Engineer: The target is an ester cyclase from Terriglobia: MSEANKTVVRRWFEEVWNQGREAAVDELFAAGAVAHGLGDSELDVHGPAEFKPFVAGIRGSIPDVHFQVEDILSEGDRVAVRILLRGTHTGPGLGVAPTGGRVSIRGIIIVRVLNGQIVEGWNCYDQLGLLRQVGAIPGPGDRDSFLTAS

The starting minibinder is: SESREARREFERGLEPIANELQSNIRILRLALKIVQRSDEDNAPEIAAEIRAEIRVLSRLRRRVLALLAQ

Here is the predicted structure of the unmutated complex.
């Protein structure tokens, strides 16, 4: 169905995230696109103008951030991708001073691709784990006991 | 009293966690439907991973909701 759609998604992670090529956001994310499930709020990210500061913030906090595409498949106009995010918290942001801590989290991302651009994205990644790994929220005492008791 | 205020503060922290878990479960179920329709060789392995994660997050969400209901 679409190796072209998979190529758009691979370019997204490589150029926008791994290389920090800001112009790639304009090339690959449609002007009317919406991304769901990013950050710690329920609010969506609309269009390149909102997505660029989001990417810059993460890359500023974790300048060596790298997204590895572990699995990718397409069905119709949608692409499902499993990613592994790695890096080191050496920059400012995330609500705390740089900790030097390593970050490793996984995610599942679904994108809908139309005319070579992402028009909608659904992001499921361990954002609480990211914040915990960098010390922006309480350590494992309260939360790990809660989670491990399930 | 102070113990009632502490309980309210604890419960305020649980609602965002429940909302995040529900959002992630919904997205994982959408991903599972896409993967189950795919004929790509890696689809069964990805589907198994998604099912396992849905089970983990669903158990966590049930516990959070139980704590909110008391």
């Amino acid at each position: 169905m679409s190796e072209a759609n998979k190529t758009v998604v691979r370019r997204w992670f490589e150029e926008v995230w791994n290389q920090g090529r800001e112009a790639a956001v304009d090339e690959l994310f449609a002007a009317g696109a919406v991304a769901h499930g990013l950050g710690d709020s329920e609010l969506d990210v609309h269009g390149p103008a909102e997505f660029k500061p989001f990417v810059a913030g993460i890359r500023g906090s974790i300048p060596d951030v790298h997204f590895q595409v572990e699995d990718i498949l397409s069905e119709g106009d949608r692409v499902a991708v499993r990613i592994l995010l790695r890096g080191t918290h050496t920059g400012p942001g995330l609500g705390v001073a740089p900790t030097g801590g390593r970050v490793s989290i996984r995610g599942i991302i679904i994108v809908r691709v139309l005319n070579g651009q992402i028009v909608e994205g659904w992001n499921c990644y361990d954002q609480l784990g990211l914040l915990r790994q960098v010390g922006a929220i309480p350590g494992p005492g309260d939360r790990d006991s809660f989670l491990t008791a399930s | 009293s102070e113990s009632r205020e502490a309980r309210r503060e604890f419960e305020r922290g649980l609602e965002p966690i429940a909302n995040e878990l529900q959002s992630n479960i919904r997205i994982l179920r959408l991903a599972l439907k896409i993967v189950q329709r795919s004929d790509e060789d890696n689809a069964p392995e990805i589907a198994a991973e998604i099912r396992a994660e849905i089970r983990v997050l669903s158990r966590l969400r049930r516990r959070v909701l139980a704590l909110l209901a008391q």

Analyst: Every structure and binding effect here is a computer prediction, not a measurement.

Engineer: What do I27T and L60A do together in the binder?

Analyst: I27 rests against target W122, N123 and C124, while L60 grazes target L147. Predicted affinity is about level, so the starting design remains the parent. T27 keeps the same neighbours and A60 has no lasting contact, suggesting that a smaller branched residue suffices at 27.

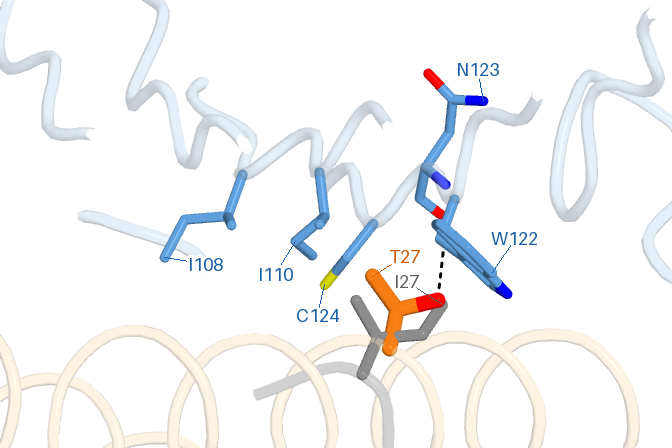
I27T near target W122, N123 and C124, with the old side chain gray, the new one orange and target residues blue. Dashes in these pictures mark polar contacts in a single prediction; the text goes by what most predictions agree on, which may be fewer bonds.

Engineer: And V35N with L67Q?

Analyst: V35 sits against target L73, and L67 against target F146. The pair is predicted to impair binding and is dropped. No reliable pose emerges. Both changes put polar amides beside hydrophobic partners, so either could be responsible.

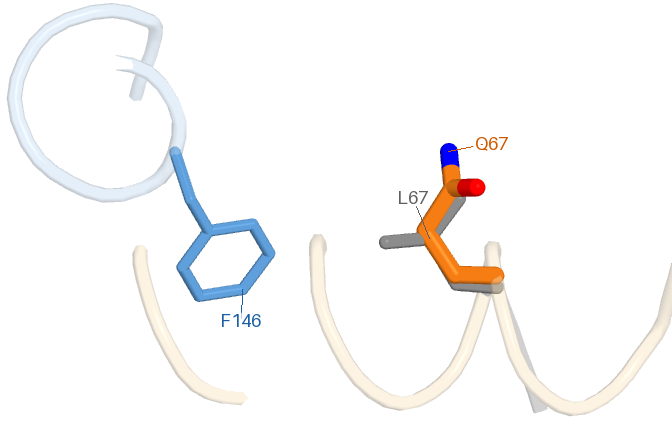
L67Q near target F146, overlaid on the parent's pose.

Engineer: What about V35L with L60K?

Analyst: These replace the valine at target L73 and the leucine skimming target L147. Computed binding goes down, and the parent stays. The docking is uncertain, but extra bulk at 35 or charge at 60 might fit poorly.

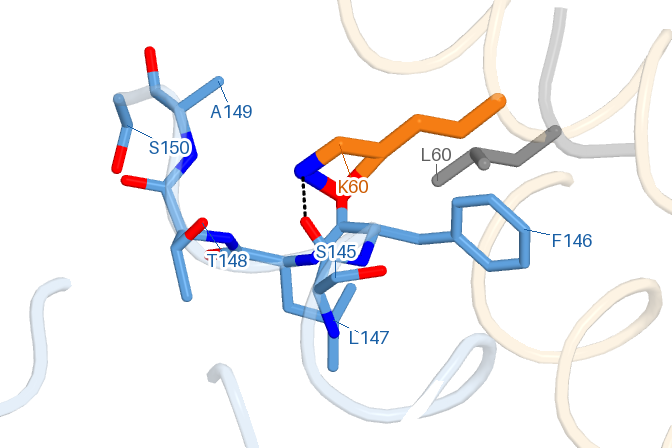
L60K near target F146 and L147.

Engineer: How do R37I and I46Q fare?

Analyst: R37 forms a salt bridge with target E75, and I46 lies against target D71 and L73. This variant is less likely to bind, by the model, and is set aside. Its placement is unresolved. Losing either the charge pair or the hydrophobic contact could explain that.

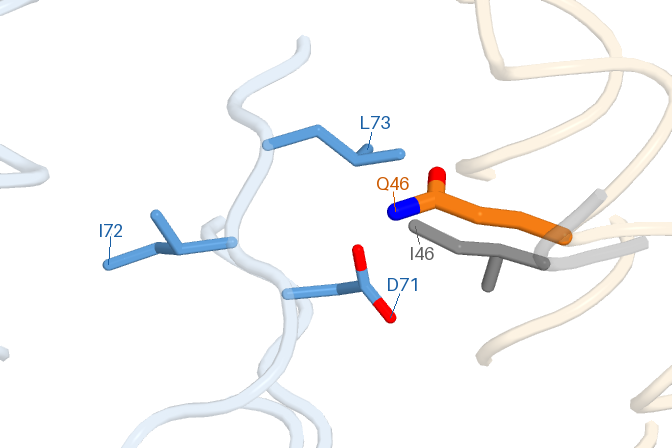
I46Q near target D71 and L73, overlaid on the parent's pose.

Engineer: What does V35D do alone?

Analyst: It replaces the valine touching target L73. Predicted affinity is lower, so V35 stays. There is no trustworthy pose, but burying a carboxylate against leucine is probably costly. Since the asparagine and leucine variants also lose, valine's size may matter along with its hydrophobicity.

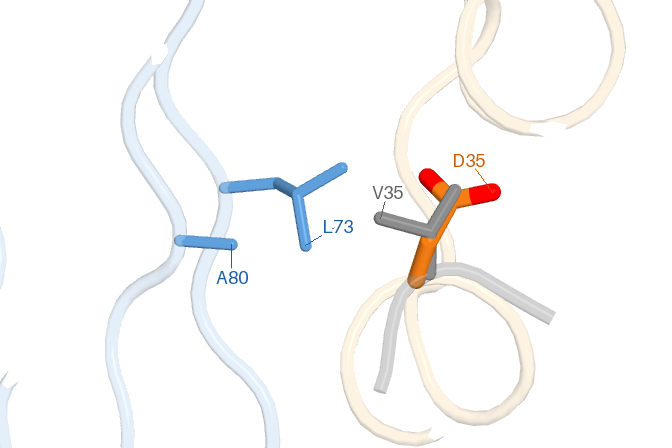
V35D near target L73 and A80, overlaid on the parent's pose.

Engineer: And A31L with L60F?

Analyst: A31 nestles against target I110, and L60 brushes target L147. The variant is inferior by the score, and neither change is kept. The model cannot place it confidently. Both side chains grow, so crowding at either site is plausible.

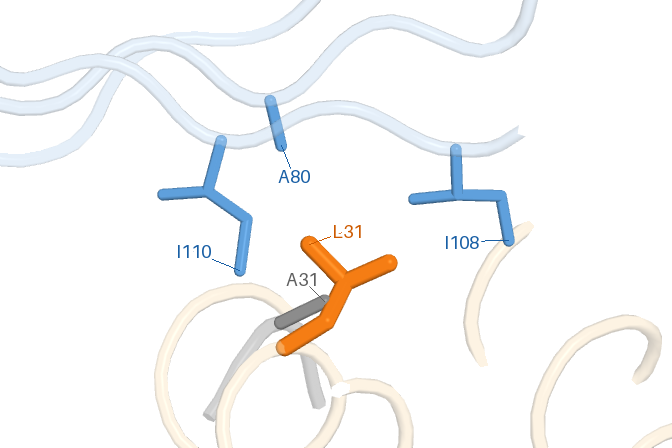
A31L near target A80, I108 and I110.

Engineer: What happens with E20L and N42Y?

Analyst: E20 touches target L128, while N42 only skirts target D71, I72 and L73. Computed binding hardly moves, and the parent stands. L20 meets target Q127, and Y42 contacts target L73 and hydrogen-bonds to the target's I72 backbone. These new contacts apparently bring no net benefit.

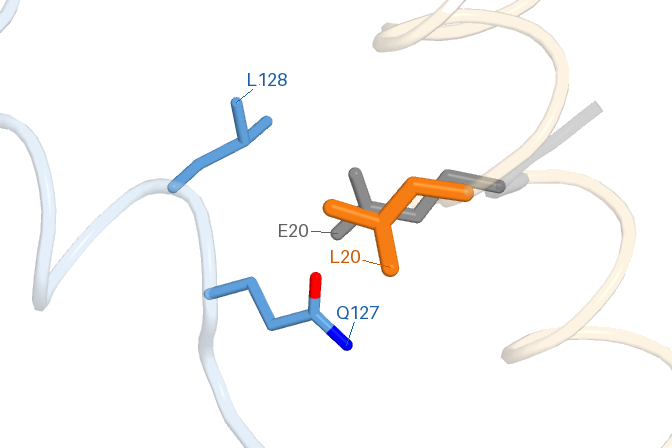
E20L near target Q127 and L128.

Engineer: How about N19R?

Analyst: N19 makes only glancing contact with target E42. The change is predicted to improve binding, making this the new parent. R19 remains marginal, though binder I50 now reaches target I108. Attraction to the glutamate might help, but the contacts do not establish a cause.

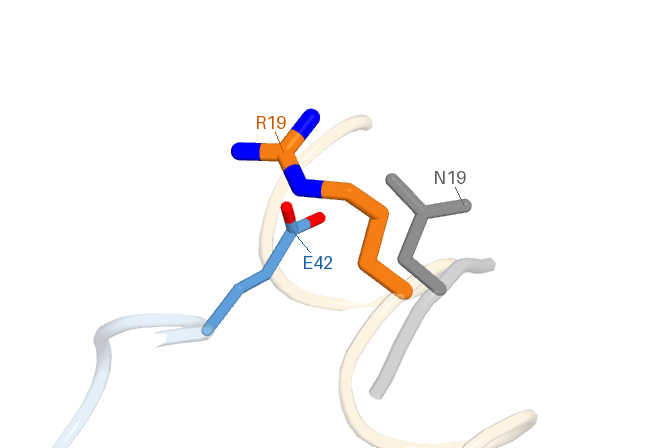
N19R near target E42.

Engineer: On that parent, what do R37Y and L60F do?

Analyst: Here R37 lies against target E75, and L60 against target L147. Predicted affinity is lower, so both are discarded. Without a dependable pose, I can only suspect lost charge attraction at 37 or excess bulk at 60.

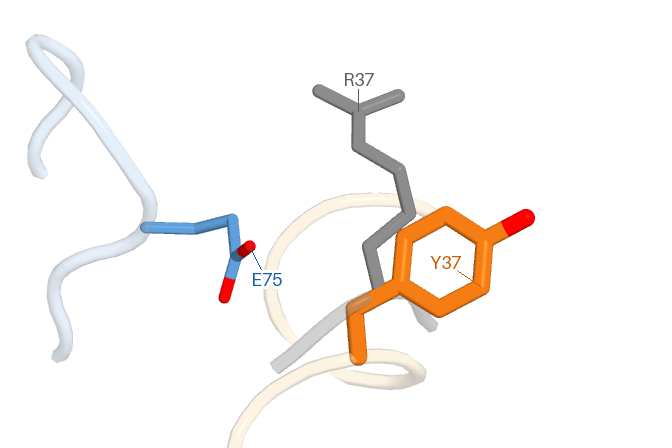
R37Y near target E75.

Engineer: And S23F by itself?

Analyst: S23 has no persistent target contact. The variant is less likely to bind, by the model, so serine stays. No clear pose results; perhaps this parent cannot accommodate the ring.

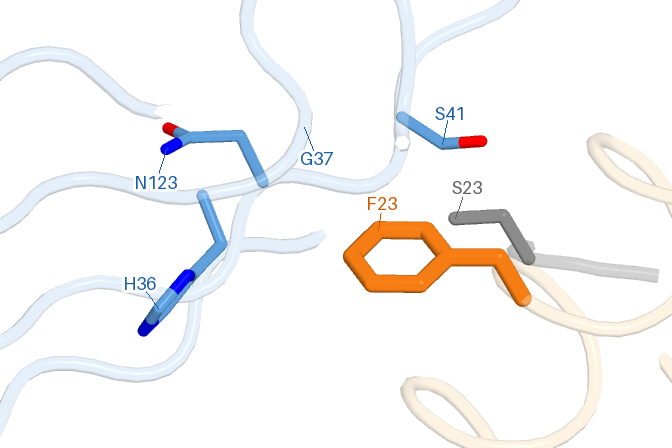
S23F near target H36, G37, S41 and N123.

Engineer: What about N24T?

Analyst: N24 contacts target C124 and hydrogen-bonds to the backbone of target Y125. Computed binding goes down sharply, and N24 is retained. The pose becomes uncertain. Threonine is shorter and lacks the amide, so it probably cannot reproduce that bond.

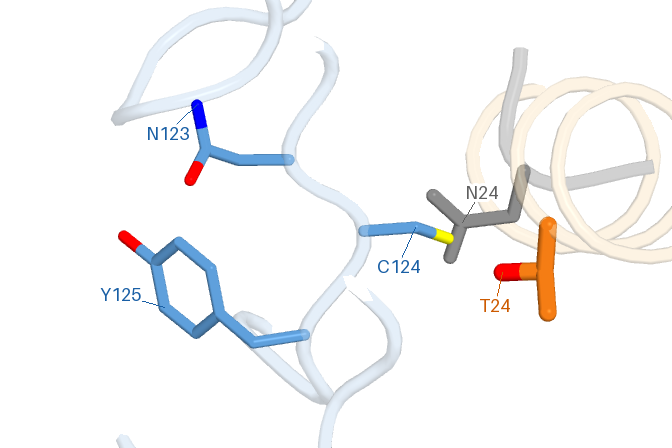
N24T near target N123, C124 and Y125.

Engineer: How do E49L and L67R fare?

Analyst: E49 forms a salt bridge with target R82 but also sits near the negative target D71. L67 has no stable contact in this parent. The variant is superior by the score and becomes the parent. L49 rests against R82, while R67 reaches target F146 and L147. Relieved repulsion or arginine's longer reach could account for it.

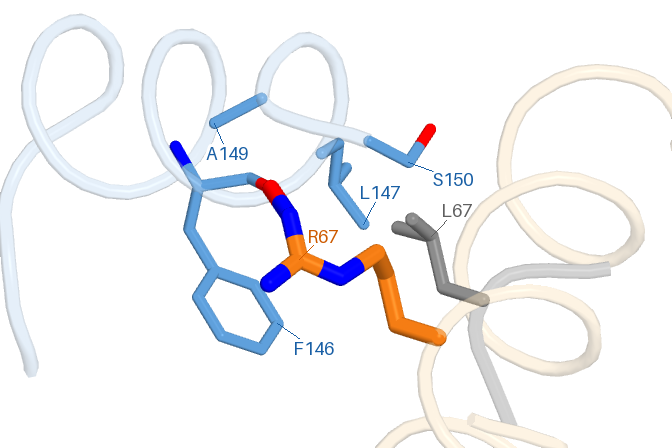
L67R near target F146 and L147.

Engineer: And E20L with I27V?

Analyst: E20 now only grazes target G39, S41 and Q127, while I27 lies against target W122, N123 and C124. Predicted affinity is higher, and both changes carry forward. L20 contacts target Q127 and L128, and V27 keeps isoleucine's neighbours. Binder N24 gains a hydrogen bond to Q127, while binder F10 loses target F146. The helix may seat better, but E20L also appears in an earlier neutral pair, so the credit cannot be assigned.

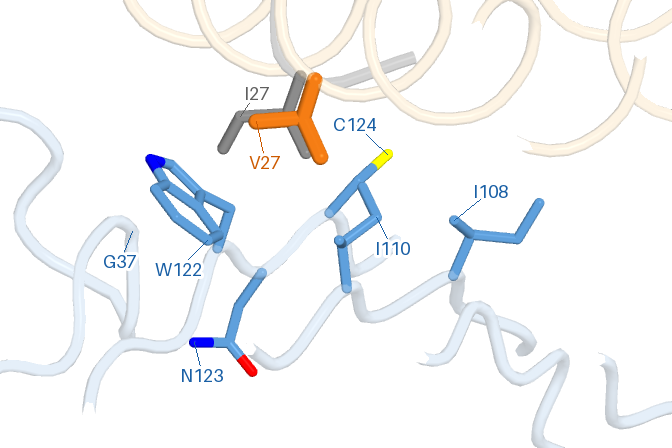
I27V near target W122, N123 and C124.

Engineer: What do E45R and I46V do?

Analyst: E45 has no regular partner, and I46 touches target D71 and L73. Computed binding goes up, giving a new parent. V46 preserves those contacts, and R45 forms a salt bridge with D71, although it approaches the positive target R82. Binder N42 gains target L73, while binder L28 and S38 lose target I108 and E75, respectively. The new charge pair is a plausible contributor.

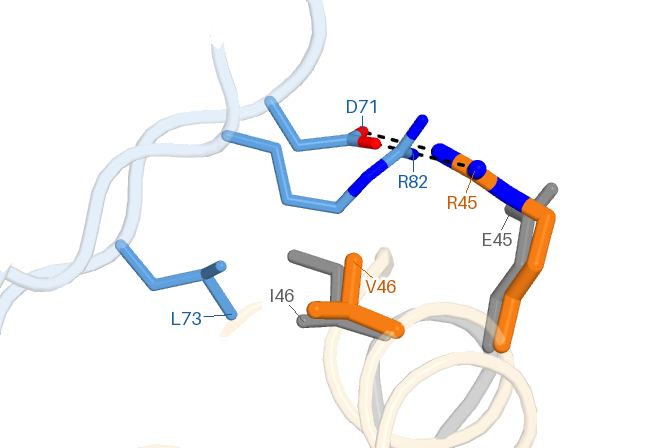
I46V and E45R near target D71, L73 and R82.

Engineer: What about L20H with R45E?

Analyst: L20 sits against target Q127 and L128, and R45 pairs with target D71. Together the changes are predicted to impair binding, so the parent holds. H20 keeps only Q127, and E45 has no lasting partner. Binder N24 loses its bond to Q127, though binder L28 regains target I108. Weaker packing around 20 or the missing salt bridge could be responsible.

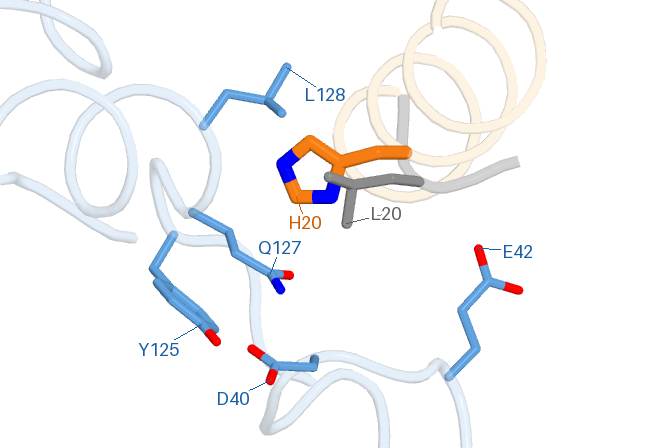
L20H near target Q127 and L128.

Engineer: And S23F, L28A and L30E together?

Analyst: S23 still lacks a consistent contact, L28 touches target C124, and L30 lies against target I110 and W122. This variant is more likely to bind, by the model, and all three changes are kept. The pose shifts: F23 settles against target H36 and G37, while A28 and E30 merely graze target I108 and I110, respectively. Binder F10 and I17 gain target F146, and V27 gains I110. Meanwhile, binder L20, V27 and A31 lose target L128, N123 and I108, respectively. Since S23F alone hurts an earlier parent, replacing the leucines may let the ring fit, though the intervening changes could also matter.

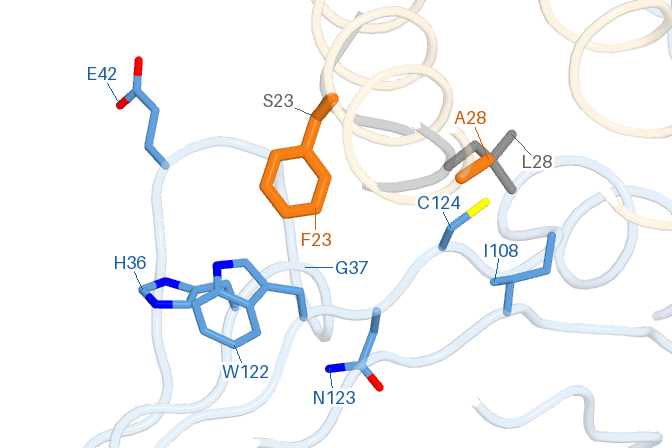
S23F and L28A near target H36, G37, I108 and C124.

Engineer: Which design is best overall?

Analyst: This last variant, which is far superior to the start by the score and has a confidently predicted interface. It carries N19R, E20L, S23F, I27V, L28A, L30E, E45R, I46V, E49L and L67R: SESREARREFERGLEPIARLLQFNIRVAREALKIVQRSDEDNAPRVAALIRAEIRVLSRLRRRVLARLAQ

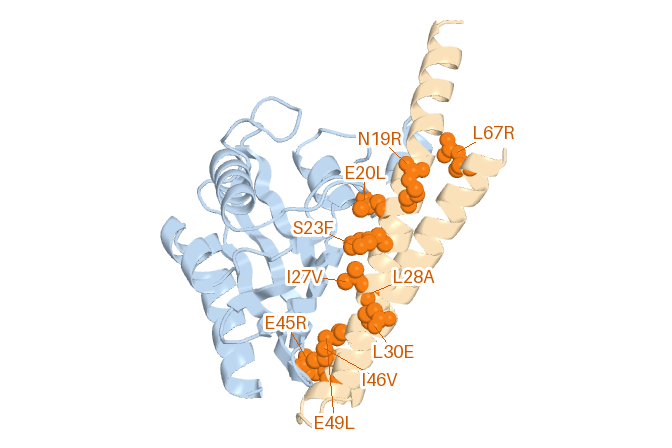
The final complex, with the target pale blue, the binder pale orange and side chains that differ from the start as orange spheres.

Engineer: What does this target want from a binder?

Analyst: The predictions favor compact hydrophobic side chains against its strands: binder V27 and A31 at target I110, and V35 and V46 at target L73. Binder N24 supplies an amide that bonds to the target's Y125 backbone and Q127. Larger nonpolar residues sit around this core, with binder L20 at target Q127, F23 at H36 and G37, L49 at R82, and F10, I17, L60 and V64 around F146.

Complementary charges complete the modelled interface. Binder R37 lies by target E75, and binder E40, R45, E53 and R63 pair with target K6, D71, R143 and D144, respectively, though none is tested alone. Binder R19 helps for unclear reasons, and R67 reaches target L147.

The clearest things to avoid are threonine at binder position 24 and aspartate at 35. Paired changes also caution against bulk at 31, 35 and 60, a polar residue at 46, and losing arginine at 37 or 45. An aromatic ring at 23 is favored only alongside other changes.